Client: The target is the hydrogenase maturation factor HypA from Desulfovibrio: MHELALAQGMLDIATEELSRHNCKRLTLLRVNVGAMSGVVPECLDFAFSSLVQGTVHEGARLEIVKIPLKLKCICGEEFEADNGPFDLPACPKCGEVIGHRVLAGKEMQVDWIEGE

The starting antibody Fv is: VH: DVQLQESGPSLVKPSQTLSLTCSVTGDSVSSGYWSWIRKFPGNRLEYMGYVYLEYLSFYNPSLKSRISITRDTSKNQYYLDLNSVTTEDTATYYCANKNLEYWGQGTLVTVSA VL: DIVLTQSPATLSVTPGNSVSLSCRASQSVSNYLHWYQQKSHESPRLLIKYASTLASGIPSRFSGSGSGTDFTLSINSVETEDFGMYFCQQDYHLLQTFGGGTKLEIK

Modelled complex:
Amino acid sequence: MHELALAQGMLDIATEELSRHNCKRLTLLRVNVGAMSGVVPECLDFAFSSLVQGTVHEGARLEIVKIPLKLKCICGEEFEADNGPFDLPACPKCGEVIGHRVLAGKEMQVDWIEGE
Amino acid sequence: DVQLQESGPSLVKPSQTLSLTCSVTGDSVSSGYWSWIRKFPGNRLEYMGYVYLEYLSFYNPSLKSRISITRDTSKNQYYLDLNSVTTEDTATYYCANKNLEYWGQGTLVTVSA
Amino acid sequence: DIVLTQSPATLSVTPGNSVSLSCRASQSVSNYLHWYQQKSHESPRLLIKYASTLASGIPSRFSGSGSGTDFTLSINSVETEDFGMYFCQQDYHLLQTFGGGTKLEIK
Repeated sequence: MHELALAQGMLDIATEELSRHNCKRLTLLRVNVGAMSGVVPECLDFAFSSLVQGTVHEGARLEIVKIPLKLKCICGEEFEADNGPFDLPACPKCGEVIGHRVLAGKEMQVDWIEGE
Repeated sequence: DVQLQESGPSLVKPSQTLSLTCSVTGDSVSSGYWSWIRKFPGNRLEYMGYVYLEYLSFYNPSLKSRISITRDTSKNQYYLDLNSVTTEDTATYYCANKNLEYWGQGTLVTVSA
Repeated sequence: DIVLTQSPATLSVTPGNSVSLSCRASQSVSNYLHWYQQKSHESPRLLIKYASTLASGIPSRFSGSGSGTDFTLSINSVETEDFGMYFCQQDYHLLQTFGGGTKLEIK
């Protein structure tokens, strides 16, 4: 996914909510970004800043909350992993490295919106 | 004429994952907002969350550690996954668009040992 | 969370009479308050959107009023097909919420 398109979608959600409150300017947008979302947080922050620059929303703060990868092994064990791009997380109970179900870590969620 | 239809198991054991499918006709899941709502015994309705575009979502804070809403544009479907269910998750589950103008018929899911 | 409180919990009425159902929000939702009907074994059906706008295909005997925190659904000359549950719903906040419902039943 292109971070600019994602940032635009986030701004779409925020501006729809602001219009319901007769708010004209976004001041804070908080999003949850999963470790396996495929999104580079620094790129997302830059894209968002670029989209709001020169608009009424200029200076709005994007707060990115990173969500760790959470897995369920076929053995039933649920575990968190700090999954780098090169690491295969092993189940801490049985040692299996493949076949895990992803329980969390793919998120791209709007969590909180503030405006004035 | 947008139509939505829920499908999935009617019985799920505690601690398992409840997984449901919503099949959409008359509109594309690739655009707009697509929601899940549930109705508990005793007629209490709870908004669970939505998916917007391919990657964006909002989840009810009471569920956000357990819920995932995803979509498959090639099948024109979107999905609910609710992890680690208990008997308190027994409810009728509905899919709907964000504005709640179009609802599926609902599917009763019972969580029981 | 915005709490929506509906009253009465149950309303018994003879067909042909008019009724009003109340929904009170714990804080202002402006006009972002919507009304639904749900009959036994059916999905909710949108009746009124934005406090007072009749949804497509809904008979004119239904009307809505109010803004802010106090809202009313009115049914002029109740018909036998109107019996069932009625819910209010707000989408003013990101987390949408529903009222507890009013059961409209035949007297």

Consultant: Every structure and effect here is a computed prediction, with no experimental confirmation.

Client: Numbering sequentially along the heavy (H:) and light (L:) chains, does H:Asn99Asp make a better or a worse binder?

Consultant: Neither; it is predicted to stay comparable. This CDR-H3 position makes no lasting contact with the target as Asn or Asp, so the added charge has no obvious partner. The starting design stays.

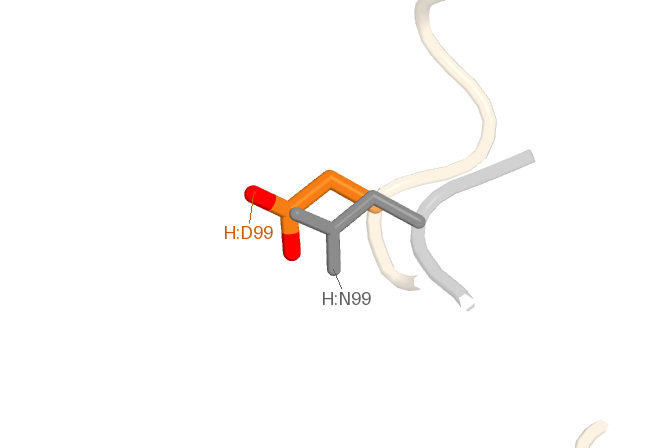
H:Asn99Asp, with the old side chain gray and the new one orange; target residues, blue in other close-ups, are too distant to be drawn. The close-ups each come from a single predicted structure, whose polar contacts are dashed; a bond that most other predictions lack is treated as absent in the text.

Client: After L:Ala55Val with L:His93Asp, how well does it bind?

Consultant: Probably better than before, and both mutations are kept. In CDR-L3, L:His93 only grazes target Glu17 and His21, whereas L:Asp93 hydrogen bonds to His21. That bond may outweigh the nearby negative charge of Glu17. L:55, in CDR-L2, stays off the target with either residue, but this step cannot divide the credit.

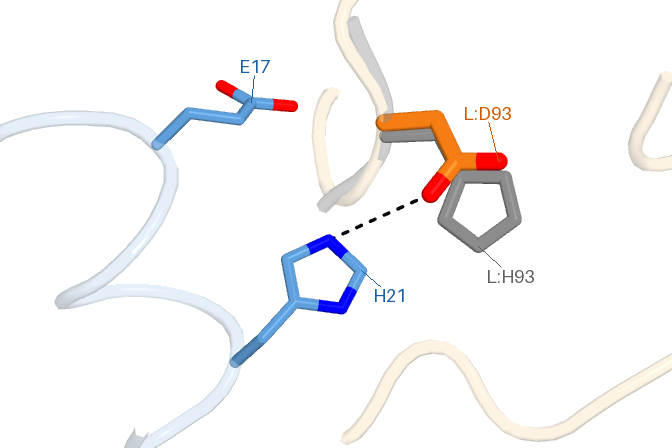
L:His93Asp with target Glu17 and His21.

Client: Is H:Tyr33Thr with L:Leu94Val beneficial, detrimental or neutral?

Consultant: Strongly detrimental, by prediction. H:Tyr33, in CDR-H1, rests on target Ile13 and hydrogen bonds to Glu16. L:Leu94, in CDR-L3, lies against target Glu17 and Ile113, with a backbone hydrogen bond to Glu17. The variant cannot be placed reliably on the target, so its contacts are unknown. Both replacements are shorter and may fail to reach.

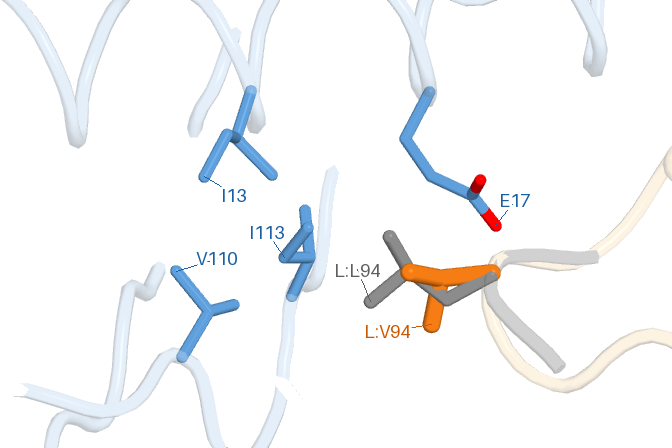
L:Leu94Val with target Ile13, Glu17, Val110 and Ile113.

Client: Is the L:Tyr92His variant a poorer binder than the best design so far?

Consultant: Yes, it is predicted to be poorer. L:Tyr92, in CDR-L3, lies against target Arg20 and His21. Histidine keeps the packing and backbone hydrogen bond with His21, but loses the side-chain hydrogen bond and the packing on Arg20. Its smaller, more polar ring is presumably a poorer partner for arginine.

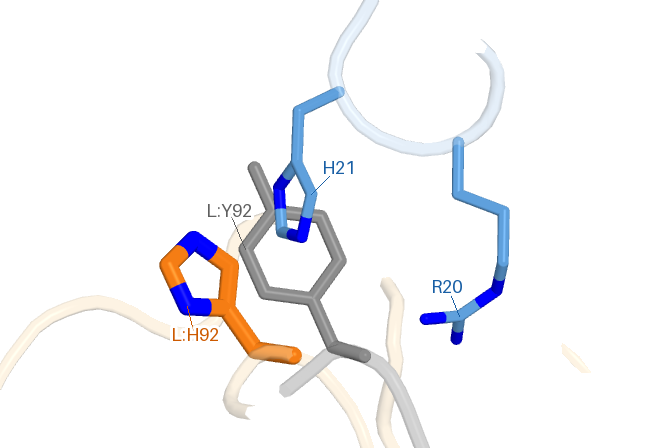
L:Tyr92His with target Arg20 and His21.

Client: How does predicted affinity change with H:Tyr33Arg and H:Leu53Val?

Consultant: Predicted affinity rises, and both are carried forward. H:Arg33 still leans on target Ile13 and turns the hydrogen bond to Glu16 into a salt bridge, though it sits near the like charge of Arg20. H:53, in CDR-H2, only brushes target Gly9 either way. Nearby, H:Tyr50 now packs against target Ile13, and H:Glu54 hydrogen bonds to His2 and meets Ala5, while H:Tyr55 leaves Leu6. The salt bridge is a plausible cause, but neither mutation is tested alone.

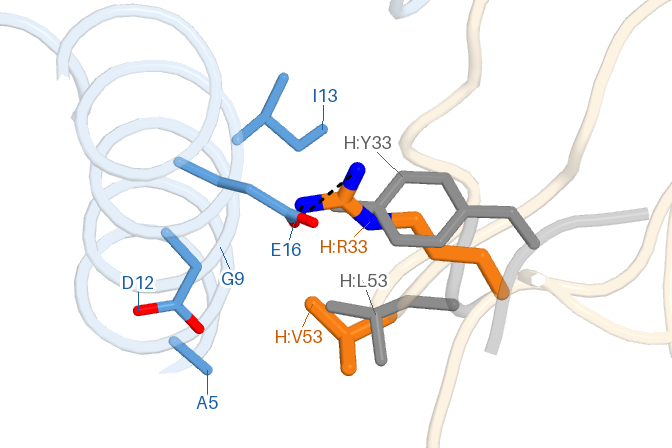
H:Tyr33Arg and H:Leu53Val with target Ala5, Gly9, Asp12, Ile13 and Glu16.

Client: Does H:Tyr52Val make it a better or a worse binder?

Consultant: A far worse binder, as modelled. H:Tyr52, in CDR-H2, covers Gly9, Asp12 and Ile13 on a target helix and hydrogen bonds to Asp12. Valine just skims Ile13. H:Glu54 also loses its packing on target Ala5, and H:Leu56 on Val110. Glycine leaves room on a helix surface, which a broad ring probably fills and valine cannot.

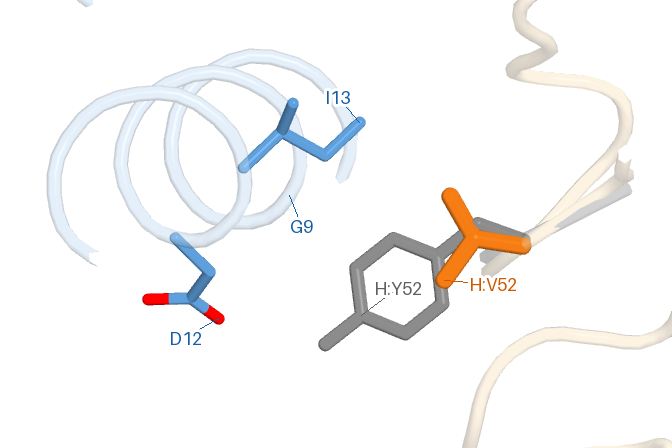
H:Tyr52Val with target Gly9, Asp12 and Ile13.

Client: How well does it bind after L:Tyr32Arg with L:Tyr92Ser?

Consultant: Probably far less well than before. L:Tyr32, in CDR-L1, and L:Tyr92 both press against target Arg20, and without them no dependable binding arrangement emerges. Losing both rings may leave Arg20 unsupported, and the new arginine could repel it.

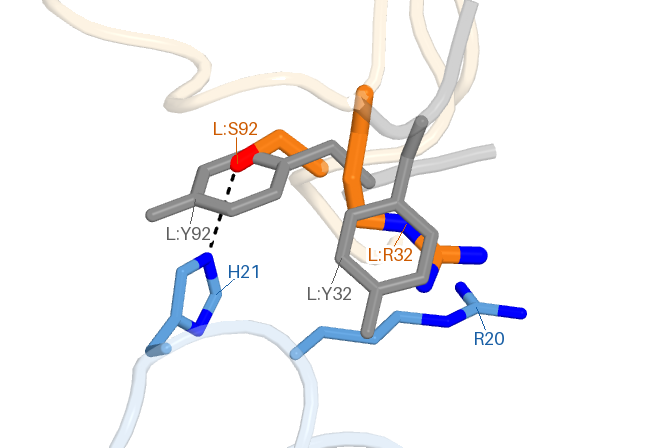
L:Tyr92Ser and L:Tyr32Arg with target Arg20 and His21.

Client: Which label fits H:Tyr55Glu with L:Leu94Val: beneficial, detrimental or neutral?

Consultant: Detrimental, in the prediction. H:55, in CDR-H2, has only a glancing contact with target Met108 as Tyr or Glu. L:Val94 keeps the packing and backbone hydrogen bond with target Glu17 but no longer reaches Ile113. That lost hydrophobic contact may be the cost, although the added charge could also matter.

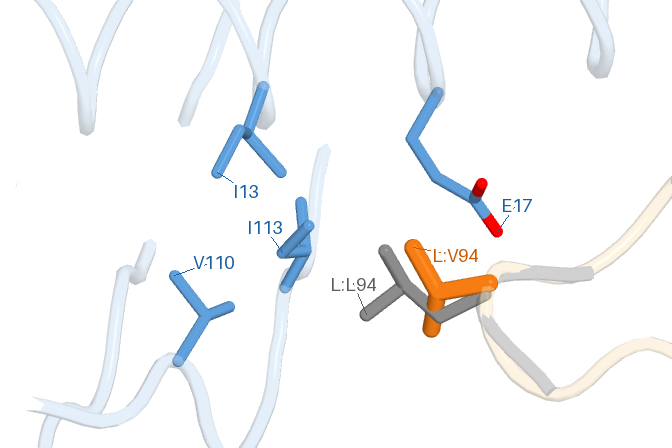
L:Leu94Val with target Ile13, Glu17, Val110 and Ile113.

Client: Is the variant with L:Tyr32Asp and L:Tyr92Ser poorer than the best design so far?

Consultant: Yes, a far poorer binder is predicted. The two rings on target Arg20 are gone again, and the modelled placement is again too uncertain to read. Aspartate could in principle pair with arginine, yet neither charge at L:32 works alongside L:Ser92, which suggests that the missing rings are the problem.

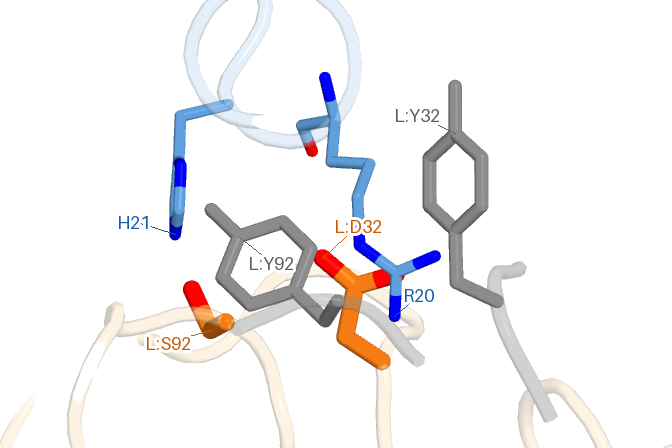
L:Tyr92Ser and L:Tyr32Asp with target Arg20 and His21.

Client: Describe the change in predicted affinity from H:Tyr55Asn.

Consultant: Predicted affinity rises, making this the best design so far. Asparagine, like tyrosine, scarcely meets target Met108, so the contacts do not explain the gain. The ring is evidently dispensable at this stage.

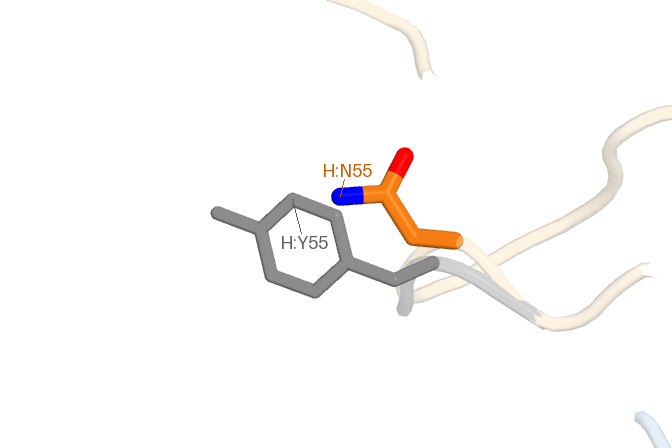
H:Tyr55Asn, with no target residue close enough to be drawn.

Client: Do H:Ser57Asn and L:Tyr92Phe make a better or a worse binder?

Consultant: Neither; predicted binding stays comparable, and they are not kept. H:57, in CDR-H2, retains its backbone-to-backbone hydrogen bonds with Met108 and Val110 on a target strand, trading a side-chain bond to the Met108 backbone for packing on Gln109. L:Phe92 loses the hydroxyl's bond to target His21 but keeps the backbone bond and still lies against Arg20 and His21. Unless the two mutations offset each other, the ring matters more than its hydroxyl.

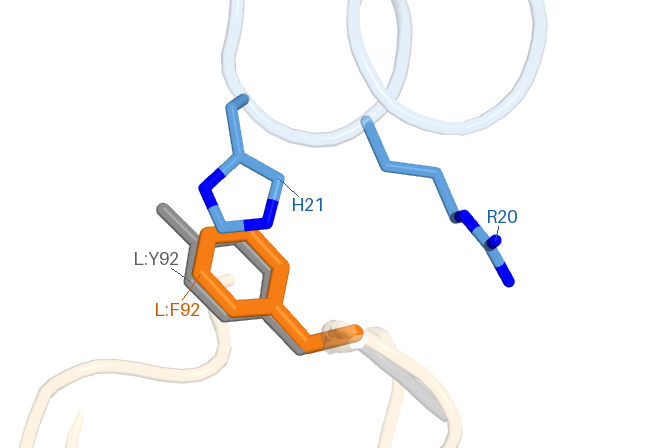
L:Tyr92Phe with target Arg20 and His21.

Client: After H:Tyr52Arg, how well does it bind?

Consultant: Probably much less well. Arginine might be expected to pair with target Asp12, but it packs only against Ile13, giving up tyrosine's contacts with Gly9 and Asp12. H:Arg33 and H:Tyr50 also come off target Ile13, and H:Glu54 loses its packing on His2. Length apparently cannot replace a flat ring, which may also steady its neighbors.

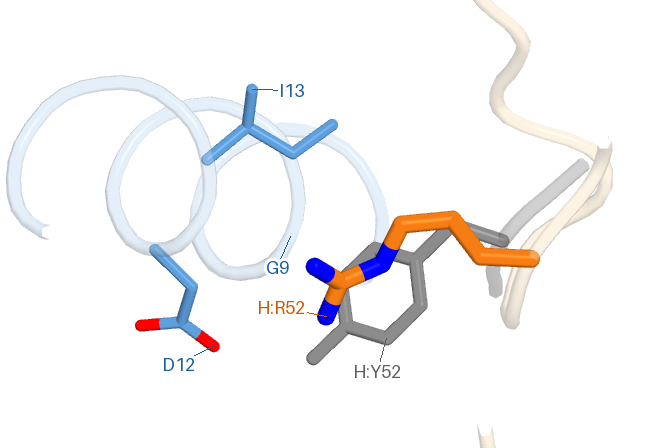
H:Tyr52Arg with target Gly9, Asp12 and Ile13.

Client: Would you call L:Tyr32Gln with L:Asp93Gln beneficial, detrimental or neutral?

Consultant: The prediction is strongly detrimental. L:Gln32 hardly reaches target Arg20, where tyrosine packed. L:Gln93 removes the like-charge pairing with target Glu17 but also the hydrogen bond to His21. L:Leu94 gains packing on Glu17, apparently too little to compensate. Either loss, or both, could be responsible.

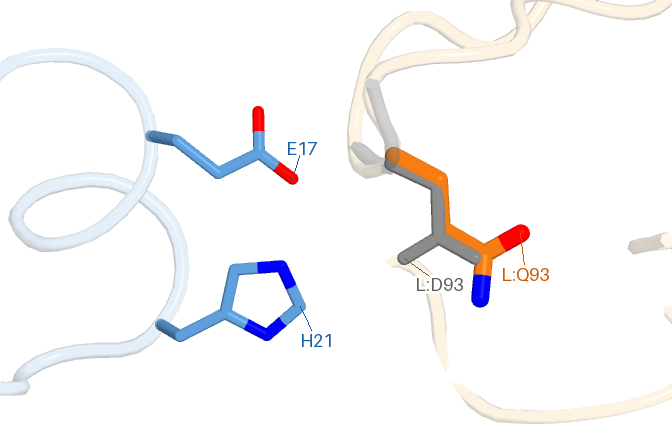
L:Asp93Gln with target Glu17 and His21.

Client: Does L:Tyr92Lys bind more poorly than the best design so far?

Consultant: Yes, it is expected to. Lysine still lies along target Arg20 and His21 and keeps the backbone hydrogen bond, losing only the side-chain bond to His21. Since phenylalanine seems to manage without that bond, the likelier cause is a flexible, positive side chain replacing a ring beside Arg20.

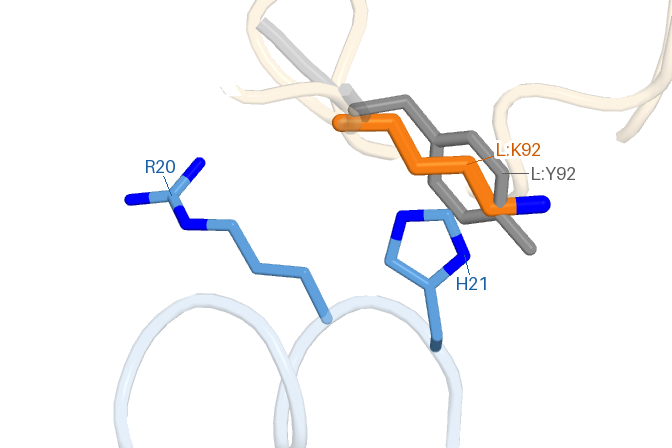
L:Tyr92Lys with target Arg20 and His21.

Client: What does H:Tyr59Ser do to predicted affinity?

Consultant: Predicted affinity rises, and the mutation is kept. H:Tyr59, in CDR-H2, rests against target Gln109, whereas serine only grazes it. H:Ser57 also loses its side-chain bond to the target Met108 backbone. These lost contacts do not account for the improvement; perhaps less bulk lets the loop settle more comfortably.

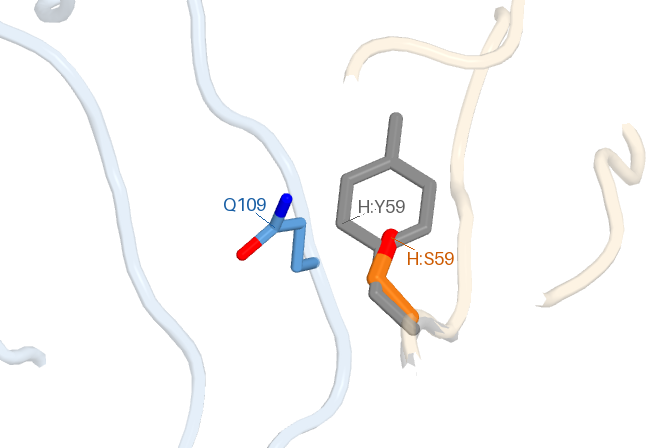
H:Tyr59Ser with target Gln109.

Client: Is it a better or a worse binder with H:Tyr52Ser and H:Ser57Asn?

Consultant: A much worse one, by prediction. H:Ser52 keeps none of tyrosine's contacts with target Gly9, Asp12 and Ile13. H:Asn57 preserves the backbone pairing, adds a bond to the target Met108 backbone and packs against Gln109, while H:Leu56 loses its packing on Gln109. The missing ring is the likely cause, given the other H:52 variants and the earlier apparent tolerance of H:Asn57.

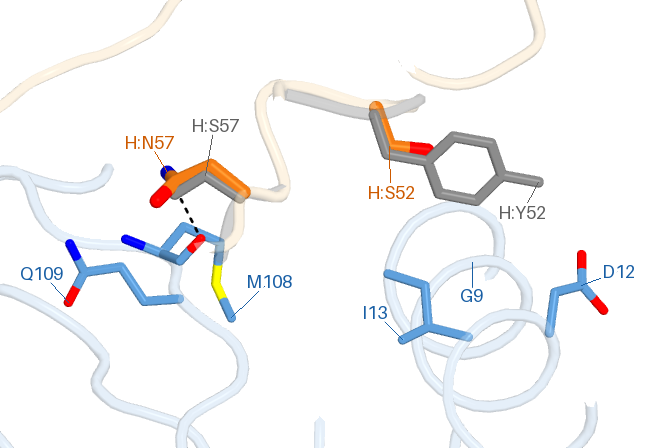
H:Ser57Asn and H:Tyr52Ser with target Gly9, Asp12, Ile13, Met108 and Gln109.

Client: Which design is best overall?

Consultant: The one carrying H:Tyr33Arg, H:Leu53Val, H:Tyr55Asn, H:Tyr59Ser, L:Ala55Val and L:His93Asp. It is predicted to bind far better than the start, with a confidently modelled interface.

Its sequence is: VH: DVQLQESGPSLVKPSQTLSLTCSVTGDSVSSGRWSWIRKFPGNRLEYMGYVYVENLSFSNPSLKSRISITRDTSKNQYYLDLNSVTTEDTATYYCANKNLEYWGQGTLVTVSA VL: DIVLTQSPATLSVTPGNSVSLSCRASQSVSNYLHWYQQKSHESPRLLIKYASTLVSGIPSRFSGSGSGTDFTLSINSVETEDFGMYFCQQDYDLLQTFGGGTKLEIK

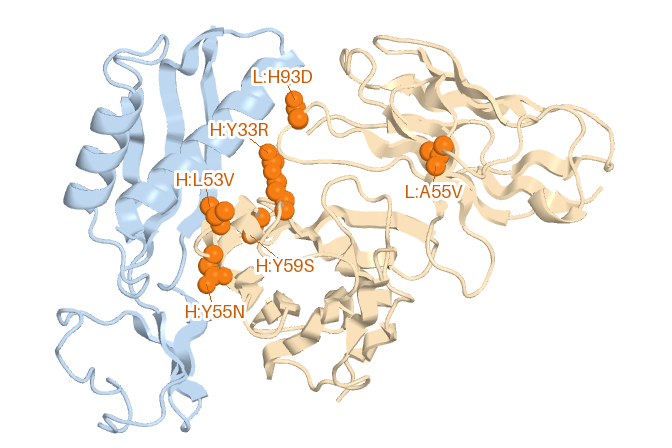
The whole final complex, with the target pale blue, the binder pale orange and side chains that differ from the start as orange spheres.

Client: What does this target want from a binder?

Consultant: The predictions favor aromatic rings at two helical sites. H:Tyr52 covers target Gly9 and Ile13 while bonding to Asp12, and L:Tyr32 and L:Tyr92 lie against target Arg20, with phenylalanine apparently acceptable at L:92. Around these, they favor H:Arg33 joining H:Lys98 in salt bridges to target Glu16, and L:Asp93 bonding to His21, though both mutations arrived with a partner.

H:Leu56, never varied, spans a hydrophobic patch including target Leu6, Met10, Ile13 and Met108, while H:57 pairs with the strand through its backbone. Smaller, neutral polar residues are favored at H:55 and H:59.

The predictions argue against replacing the rings at H:52 and L:92 with small or charged residues, or with histidine at L:92. Removing the L:32 ring or shortening H:33 or L:94 also looks risky, although those changes appear only in pairs.